The target was late control gene D protein (GPD) from Rhodanobacteraceae, possibly just one domain of it. The site combined a face of beta strands with a neighbouring loop and a few helical residues.

Target sequence: MKLQIEGQSLRVRIGEVELASLLVGQPVVSHTRFTHDMSLSCTLRAVAGAAARFSGPAVAWTIDLPEDSLRAYAATLPSRDGLTFVLESGEGEPLELLFDVDVRDSVRHRRAK

Starting antibody Fv: VH: QVQLQESGPGLVKPSETLSLTCTVSGFSIHFQRLHWVRQAPGKGLEWLGVIDQDGEPYYNTPFTSRLTISVDTSKNQFSLKLSSVTAADTAVYYCARSDVDALAHWGQGTLVTVSS VL: EIVLTQSPDFQSVTPKEKVTITCRASQSVGSYLHWYQQKPDQSPKLLIKHATTLDSGIPSRFSGSGSGTDFTLTINSLEAEDAATYYCQQSYSDESTFGQGTKLEIK

All structures and binding effects described here were predicted by computation, and none was measured. H: and L: mark the binder's heavy and light chains, and target residues carry no prefix. Numbering is sequential along each chain.

At the start, CDR-H1 lay across the strands around Glu6, Ser9, Arg11, Glu96 and Leu98, while CDR-H3 and the light chain gathered around the Leu77 to Gly82 loop. Each trial was made on the best design so far, called the parent sequence, and judged against it.

In the first trial, the H:His30Gln variant's engagement with the target likely faded. Like histidine, this CDR-H1 glutamine hydrogen-bonded to Glu6 and rested against Glu6 and Ser9. Elsewhere, contacts with Gln4, Ile5 and Tyr73 disappeared while H:Asp54 gained a salt bridge to Arg13, so there was no clear local explanation.

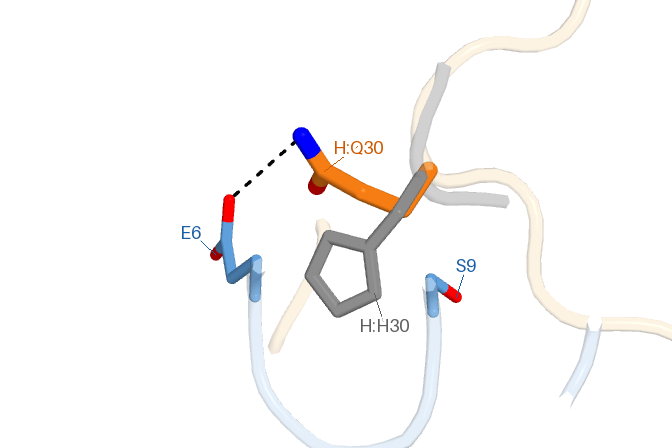
H:His30Gln beside Glu6 and Ser9, with the old side chain gray, the new one orange and target residues blue. These views use one predicted model apiece and draw its polar contacts as dashes; only those that persist from model to model count as bonds in the text.

Modelling H:His30Ser suggested better binding. Serine gave up the packing against Ser9 but kept the Glu6 hydrogen bond, and H:Thr73 settled against Glu6, perhaps because the smaller side chain left room. This became the parent sequence.

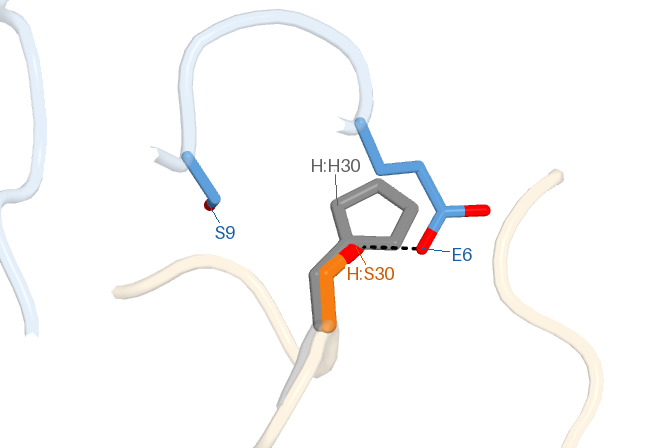
H:His30Ser with Glu6 and Ser9.

The predicted effect of H:Asp99Glu on binding was neutral. This CDR-H3 aspartate only grazed Asp81 and Gly82, and the longer acid merely brushed Asp81. The replacement was not kept.

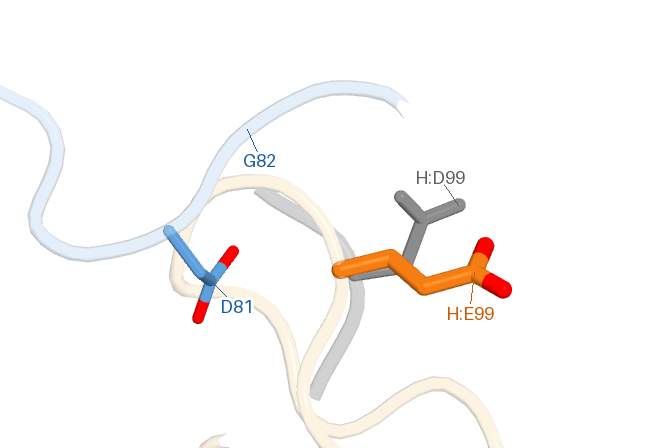
H:Asp99Glu near Asp81 and Gly82.

Next came H:Asp101Leu, L:Tyr32Gly and L:Tyr92Glu. Predicted affinity was sharply lowered, and the binder could not be placed reliably. In the parent sequence, H:Asp101 hydrogen-bonded to Ser79 and the backbone of Arg80 and Asp81, L:Tyr32 covered Pro78 and bonded to the nearby backbone, and L:Tyr92 leaned on Arg111. Leucine cannot supply those polar interactions and both rings were gone, so any of the three could have contributed.

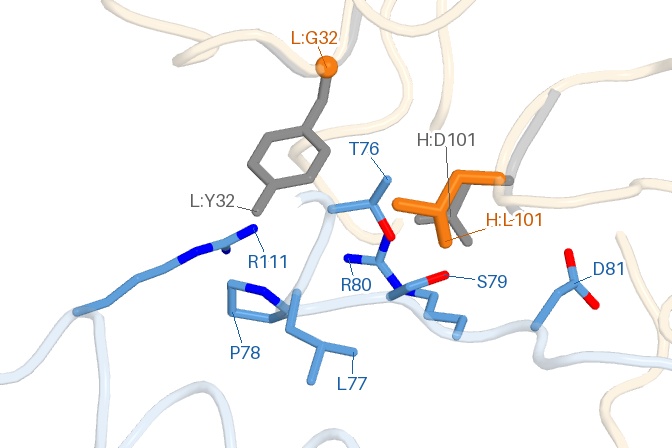
H:Asp101Leu and L:Tyr32Gly laid onto the parent pose, with Thr76 through Asp81 and Arg111.

With H:Asp54Leu, H:Asp101Gln and L:Tyr92Asn, computed binding went down steeply, leaving no trustworthy complex. H:Asp54 in CDR-H2 had bonded to Gln4 and paired with Arg11, which leucine cannot do. Glutamine kept H:101 polar but may have been too long for the loop, though the effects could not be separated.

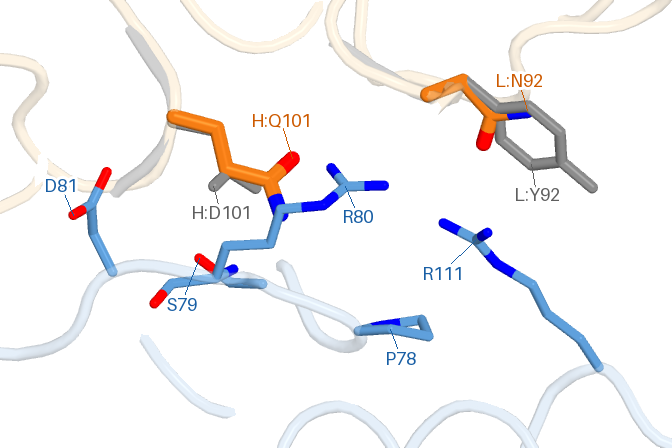
H:Asp101Gln and L:Tyr92Asn laid onto the parent pose, with Pro78 through Asp81 and Arg111.

The sequence containing H:Gln53Glu and L:Asp94Glu was predicted to bind far more loosely, with no dependable binding geometry. H:Gln53 had lain against Arg11 and hydrogen-bonded to the Arg80 backbone, while L:Asp94 formed a salt bridge with Arg80. Both replacements look conservative, but one removed a hydrogen-bond donor and the other pushed a charge outward. Either might have disturbed the fit around Arg80.

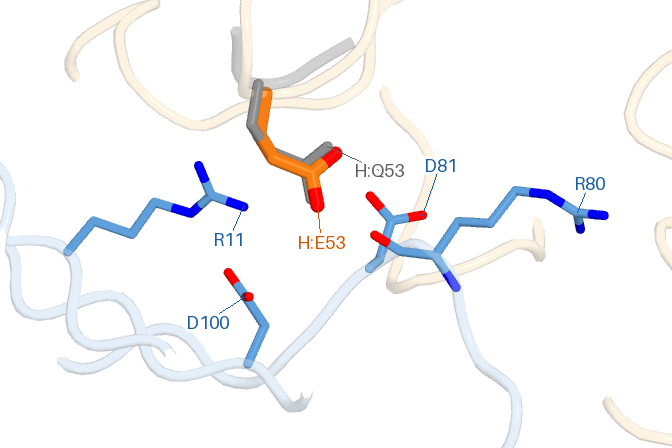
H:Gln53Glu laid onto the parent pose, with Arg11, Arg80, Asp81 and Asp100.

With H:Ser30His and H:Asp99Ser together, engagement likely remained steady. Histidine kept the Glu6 bond, H:Thr73 lost its hold on Glu6, and H:Ser99 stayed as peripheral as the aspartate. The contacts did not explain why reversing the earlier gain cost nothing here. The parent sequence stood.

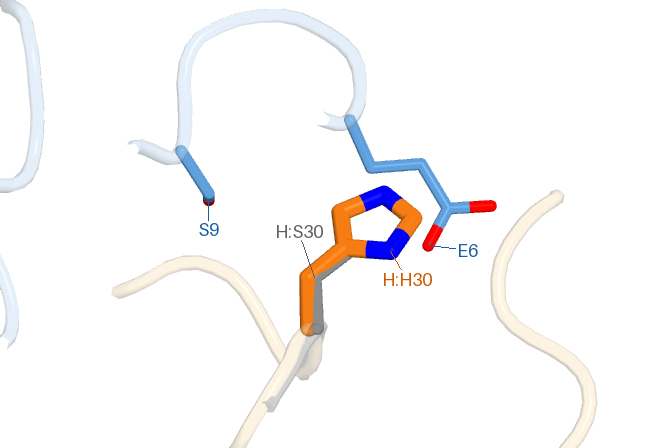
H:Ser30His with Glu6 and Ser9.

Calculations on H:Gln32His suggested better binding. Glutamine had hardly reached Glu96 and Leu98, whereas the imidazole packed against Thr84 and Leu98 and hydrogen-bonded to Glu96. H:Arg97 also gained a salt bridge to Glu96, and H:Ser28 switched its bond from Ser9 to Glu6. A flat, polar ring probably suited this patch, where a hydrophobic residue adjoins an acid. The replacement was carried forward.

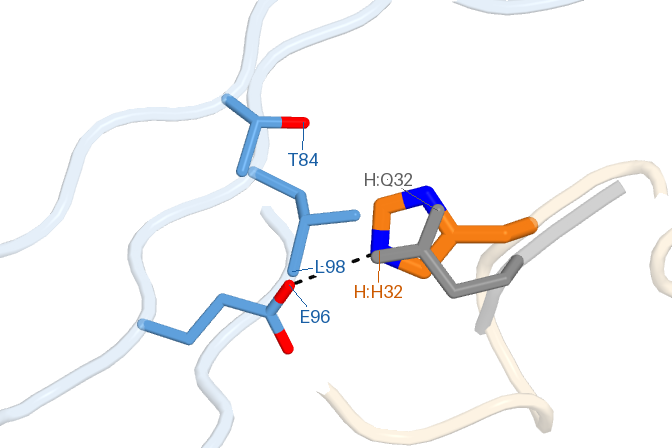
H:Gln32His with Thr84, Glu96 and Leu98.

The computed effect of H:Phe31Tyr, H:His32Ile and L:His50Thr was a large reduction in binding, and the binder's position became uncertain. H:Phe31 had nestled among Gln4, Glu6, Ser9, Arg11 and Leu98, where an added hydroxyl might not fit. Isoleucine could not bond its side chain to Glu96, and threonine may have fallen short of Thr76, which L:His50 had touched.

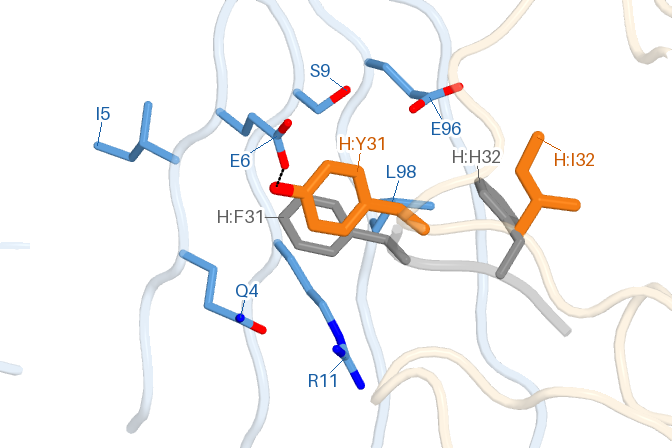
H:Phe31Tyr and H:His32Ile with Gln4 through Glu6, Ser9, Arg11, Glu96 and Leu98.

Another trial combined H:Phe31Gln with H:Asp101Asn. Expected affinity was greatly lowered, and no convincing complex emerged. Glutamine removed the aromatic surface facing the strands, while asparagine kept aspartate's shape without its charge. Although H:Asp101 sat near the like-charged Asp81, neutralising it brought no visible benefit in this pairing.

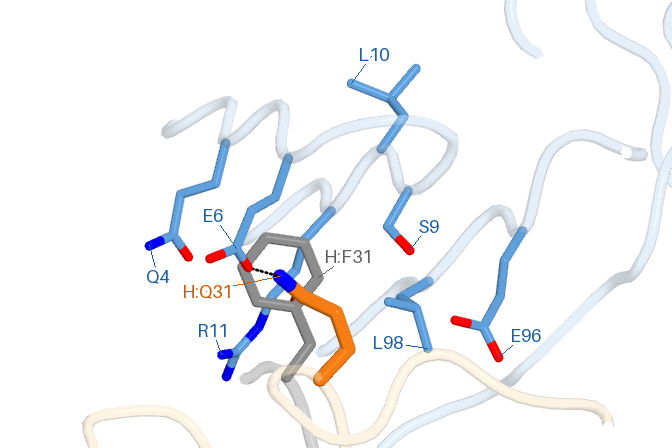
H:Phe31Gln with Gln4, Glu6, Ser9 through Arg11, Glu96 and Leu98.

With H:Val100Lys alone, predicted binding dropped a long way. Valine had packed against Tyr73, Thr76 and Gly82, with its backbone bonded to Asp81. Lysine lost all of that and only skimmed Asp81 and Leu83. This niche between helix and loop apparently suited a compact nonpolar group much better than a long, charged one.

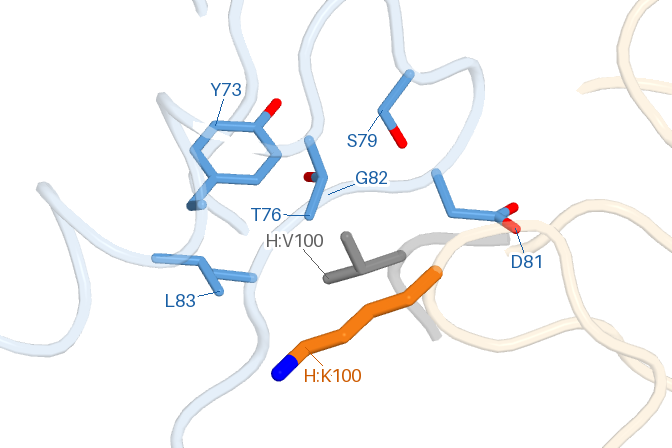
H:Val100Lys with Tyr73, Thr76, Ser79 and Asp81 through Leu83.

The sequence containing H:Ser30Phe and H:His32Gln was modelled as binding more loosely. Phenylalanine touched Glu6 without hydrogen-bonding to it, and glutamine surrendered the Glu96 bond and the packing on Thr84 and Leu98. The H:Arg97 salt bridge went too, consistent with histidine helping to organise that corner.

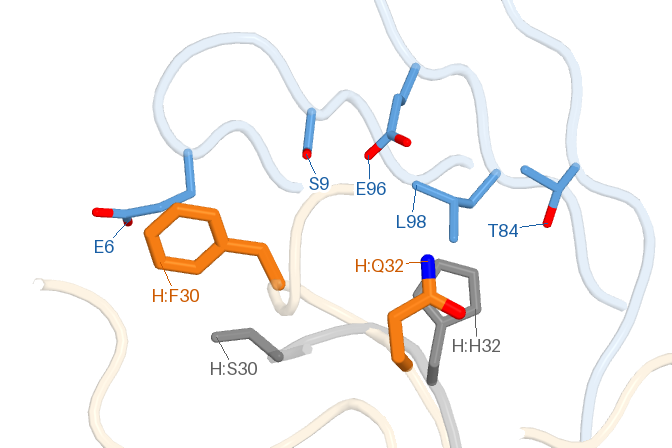
H:Ser30Phe and H:His32Gln with Glu6, Ser9, Thr84, Glu96 and Leu98.

For the variant with H:Asp99Thr and H:Asp101Ser, engagement likely faded severely, with no reliable placement on the target. Because H:99 had tolerated other residues, the likelier cause was H:Ser101, probably too short to reproduce the carboxylate's bonds to the loop.

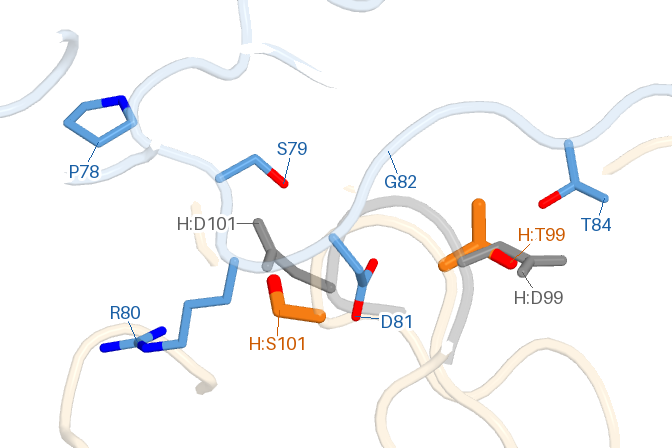
H:Asp99Thr and H:Asp101Ser laid onto the parent pose, with Pro78 through Gly82 and Thr84.

Modelling H:Ser28Thr, H:Asp54Glu and L:Glu95Leu suggested better binding. Threonine kept the backbone bond to Glu96, traded a Glu6 hydrogen bond for one to Ser9, and packed against both. H:Asp54 by then had no stable partner, and glutamate just reached Arg11 and Arg13, while L:95 made no lasting contact before or after. The threonine's packing was a plausible but unisolated contributor. All three entered the parent sequence, although H:Val100 lost its Asp81 and Gly82 contacts.

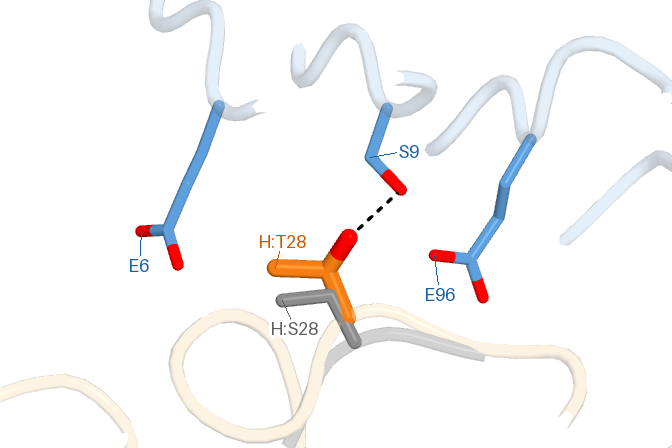
H:Ser28Thr with Glu6, Ser9 and Glu96.

The predicted effect of H:Val100Ser was a reduction in binding. Serine lost the packing against Tyr73 and Thr76 and only brushed Asp81 and Gly82. Taken with the lysine result, this pointed to a need for nonpolar surface here, which smallness alone could not replace.

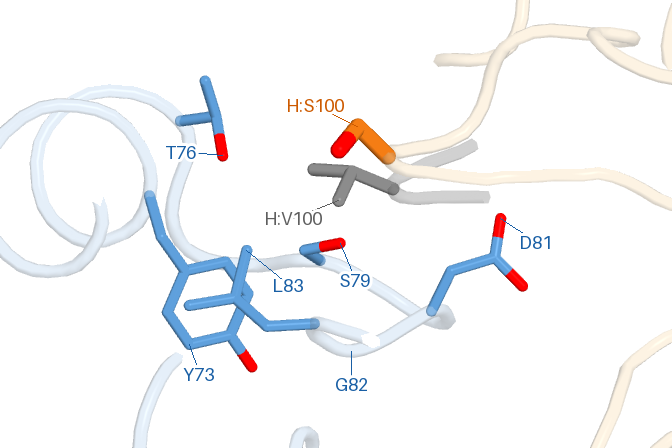
H:Val100Ser with Tyr73, Thr76, Ser79 and Asp81 through Leu83.

Then came H:His32Lys. Computed affinity was neither raised nor lowered. Lysine formed a salt bridge with Glu96 and still lay against Leu98, but the Thr84 contact went and H:Arg97 lost its own bridge to Glu96. The exchange seemed to cancel out, and histidine stayed.

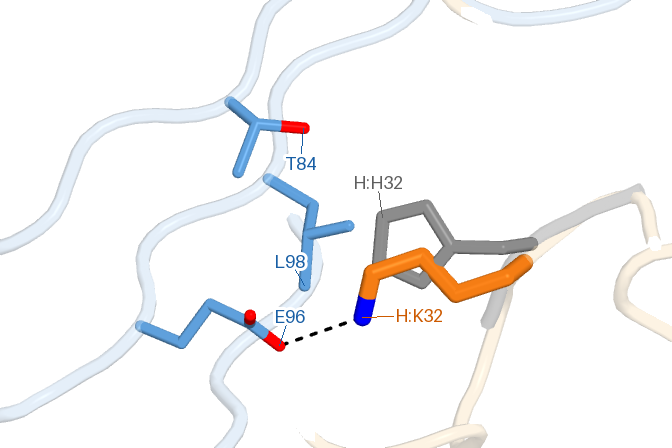
H:His32Lys with Thr84, Glu96 and Leu98.

When H:Asp99Glu was tried on this newer parent sequence, predicted binding stayed put. Glutamate now hydrogen-bonded to Thr84, and H:Val100 recovered its Asp81 and Gly82 contacts. These additions brought no evident advantage, and the replacement was set aside.

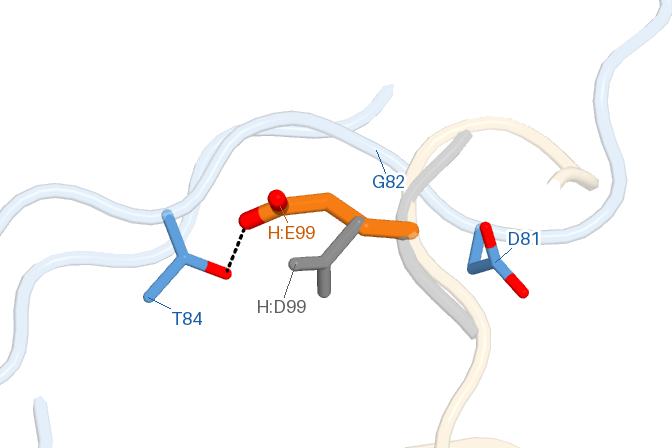
H:Asp99Glu with Asp81, Gly82 and Thr84.

The sequence containing H:Ile29Val and H:Asp99Glu was predicted to bind more tightly. Neither residue at H:29 made sustained contact with the target, and glutamate only skirted Asp81 through Thr84. H:Phe31 gained packing on Ile5 and H:Val100 regained Asp81 and Gly82, while H:Arg33 lost a salt bridge to Asp81. Since H:Asp99Glu alone had been neutral, the valine probably mattered, by itself or in combination, perhaps by letting CDR-H1 settle differently. Both were kept.

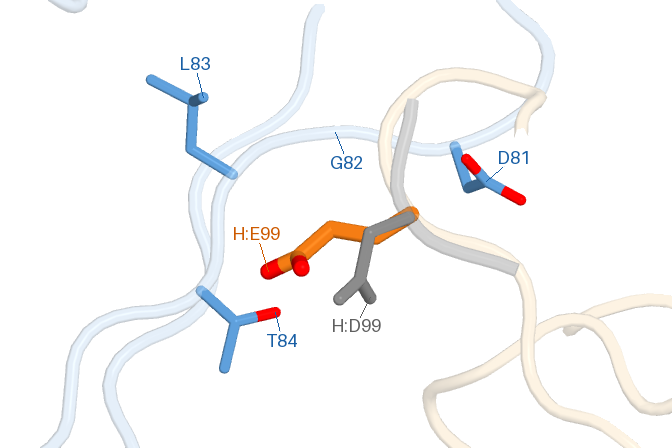
H:Asp99Glu with Asp81, Gly82, Leu83 and Thr84.

That last variant was the best design overall, predicted to bind far better than the start. It carried H:Ser28Thr, H:Ile29Val, H:His30Ser, H:Gln32His, H:Asp54Glu, H:Asp99Glu and L:Glu95Leu, and its interface was modelled with confidence, with H:Glu54 now paired with Arg13.

Final sequence: VH: QVQLQESGPGLVKPSETLSLTCTVSGFTVSFHRLHWVRQAPGKGLEWLGVIDQEGEPYYNTPFTSRLTISVDTSKNQFSLKLSSVTAADTAVYYCARSEVDALAHWGQGTLVTVSS VL: EIVLTQSPDFQSVTPKEKVTITCRASQSVGSYLHWYQQKPDQSPKLLIKHATTLDSGIPSRFSGSGSGTDFTLTINSLEAEDAATYYCQQSYSDLSTFGQGTKLEIK

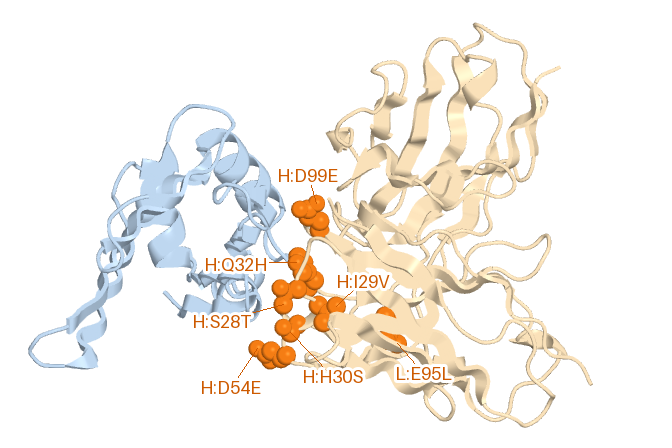
The whole final complex, with the target pale blue, the binder pale orange and the side chains that differ from the start as orange spheres.

On the target's strands, the predictions favoured a small hydrogen-bonding residue at H:30 beside Glu6, and histidine or lysine at H:32 to engage Glu96 while lying against Leu98. H:Phe31 supplied the broadest packing, with H:Thr28 alongside. At the loop, they favoured a compact nonpolar side chain at H:100 against Tyr73 and Thr76, and aspartate at H:101 for its bonds to Ser79 and the adjoining backbone. L:Tyr32 covered Pro78, and H:Gln53 and L:Asp94 held Arg80, whereas the peripheral H:99 accepted aspartate, glutamate or serine.

The clearest things to avoid were lysine or serine at H:100 and glutamine at H:30 or H:32. Every variant that replaced H:Phe31, H:Asp101, L:Tyr32, L:Tyr92 or the H:Gln53 and L:Asp94 pair was also predicted to bind far worse, even with conservative chemistry. Those replacements always came in groups, so their individual costs remained unknown, but the predictions favoured leaving these residues in place.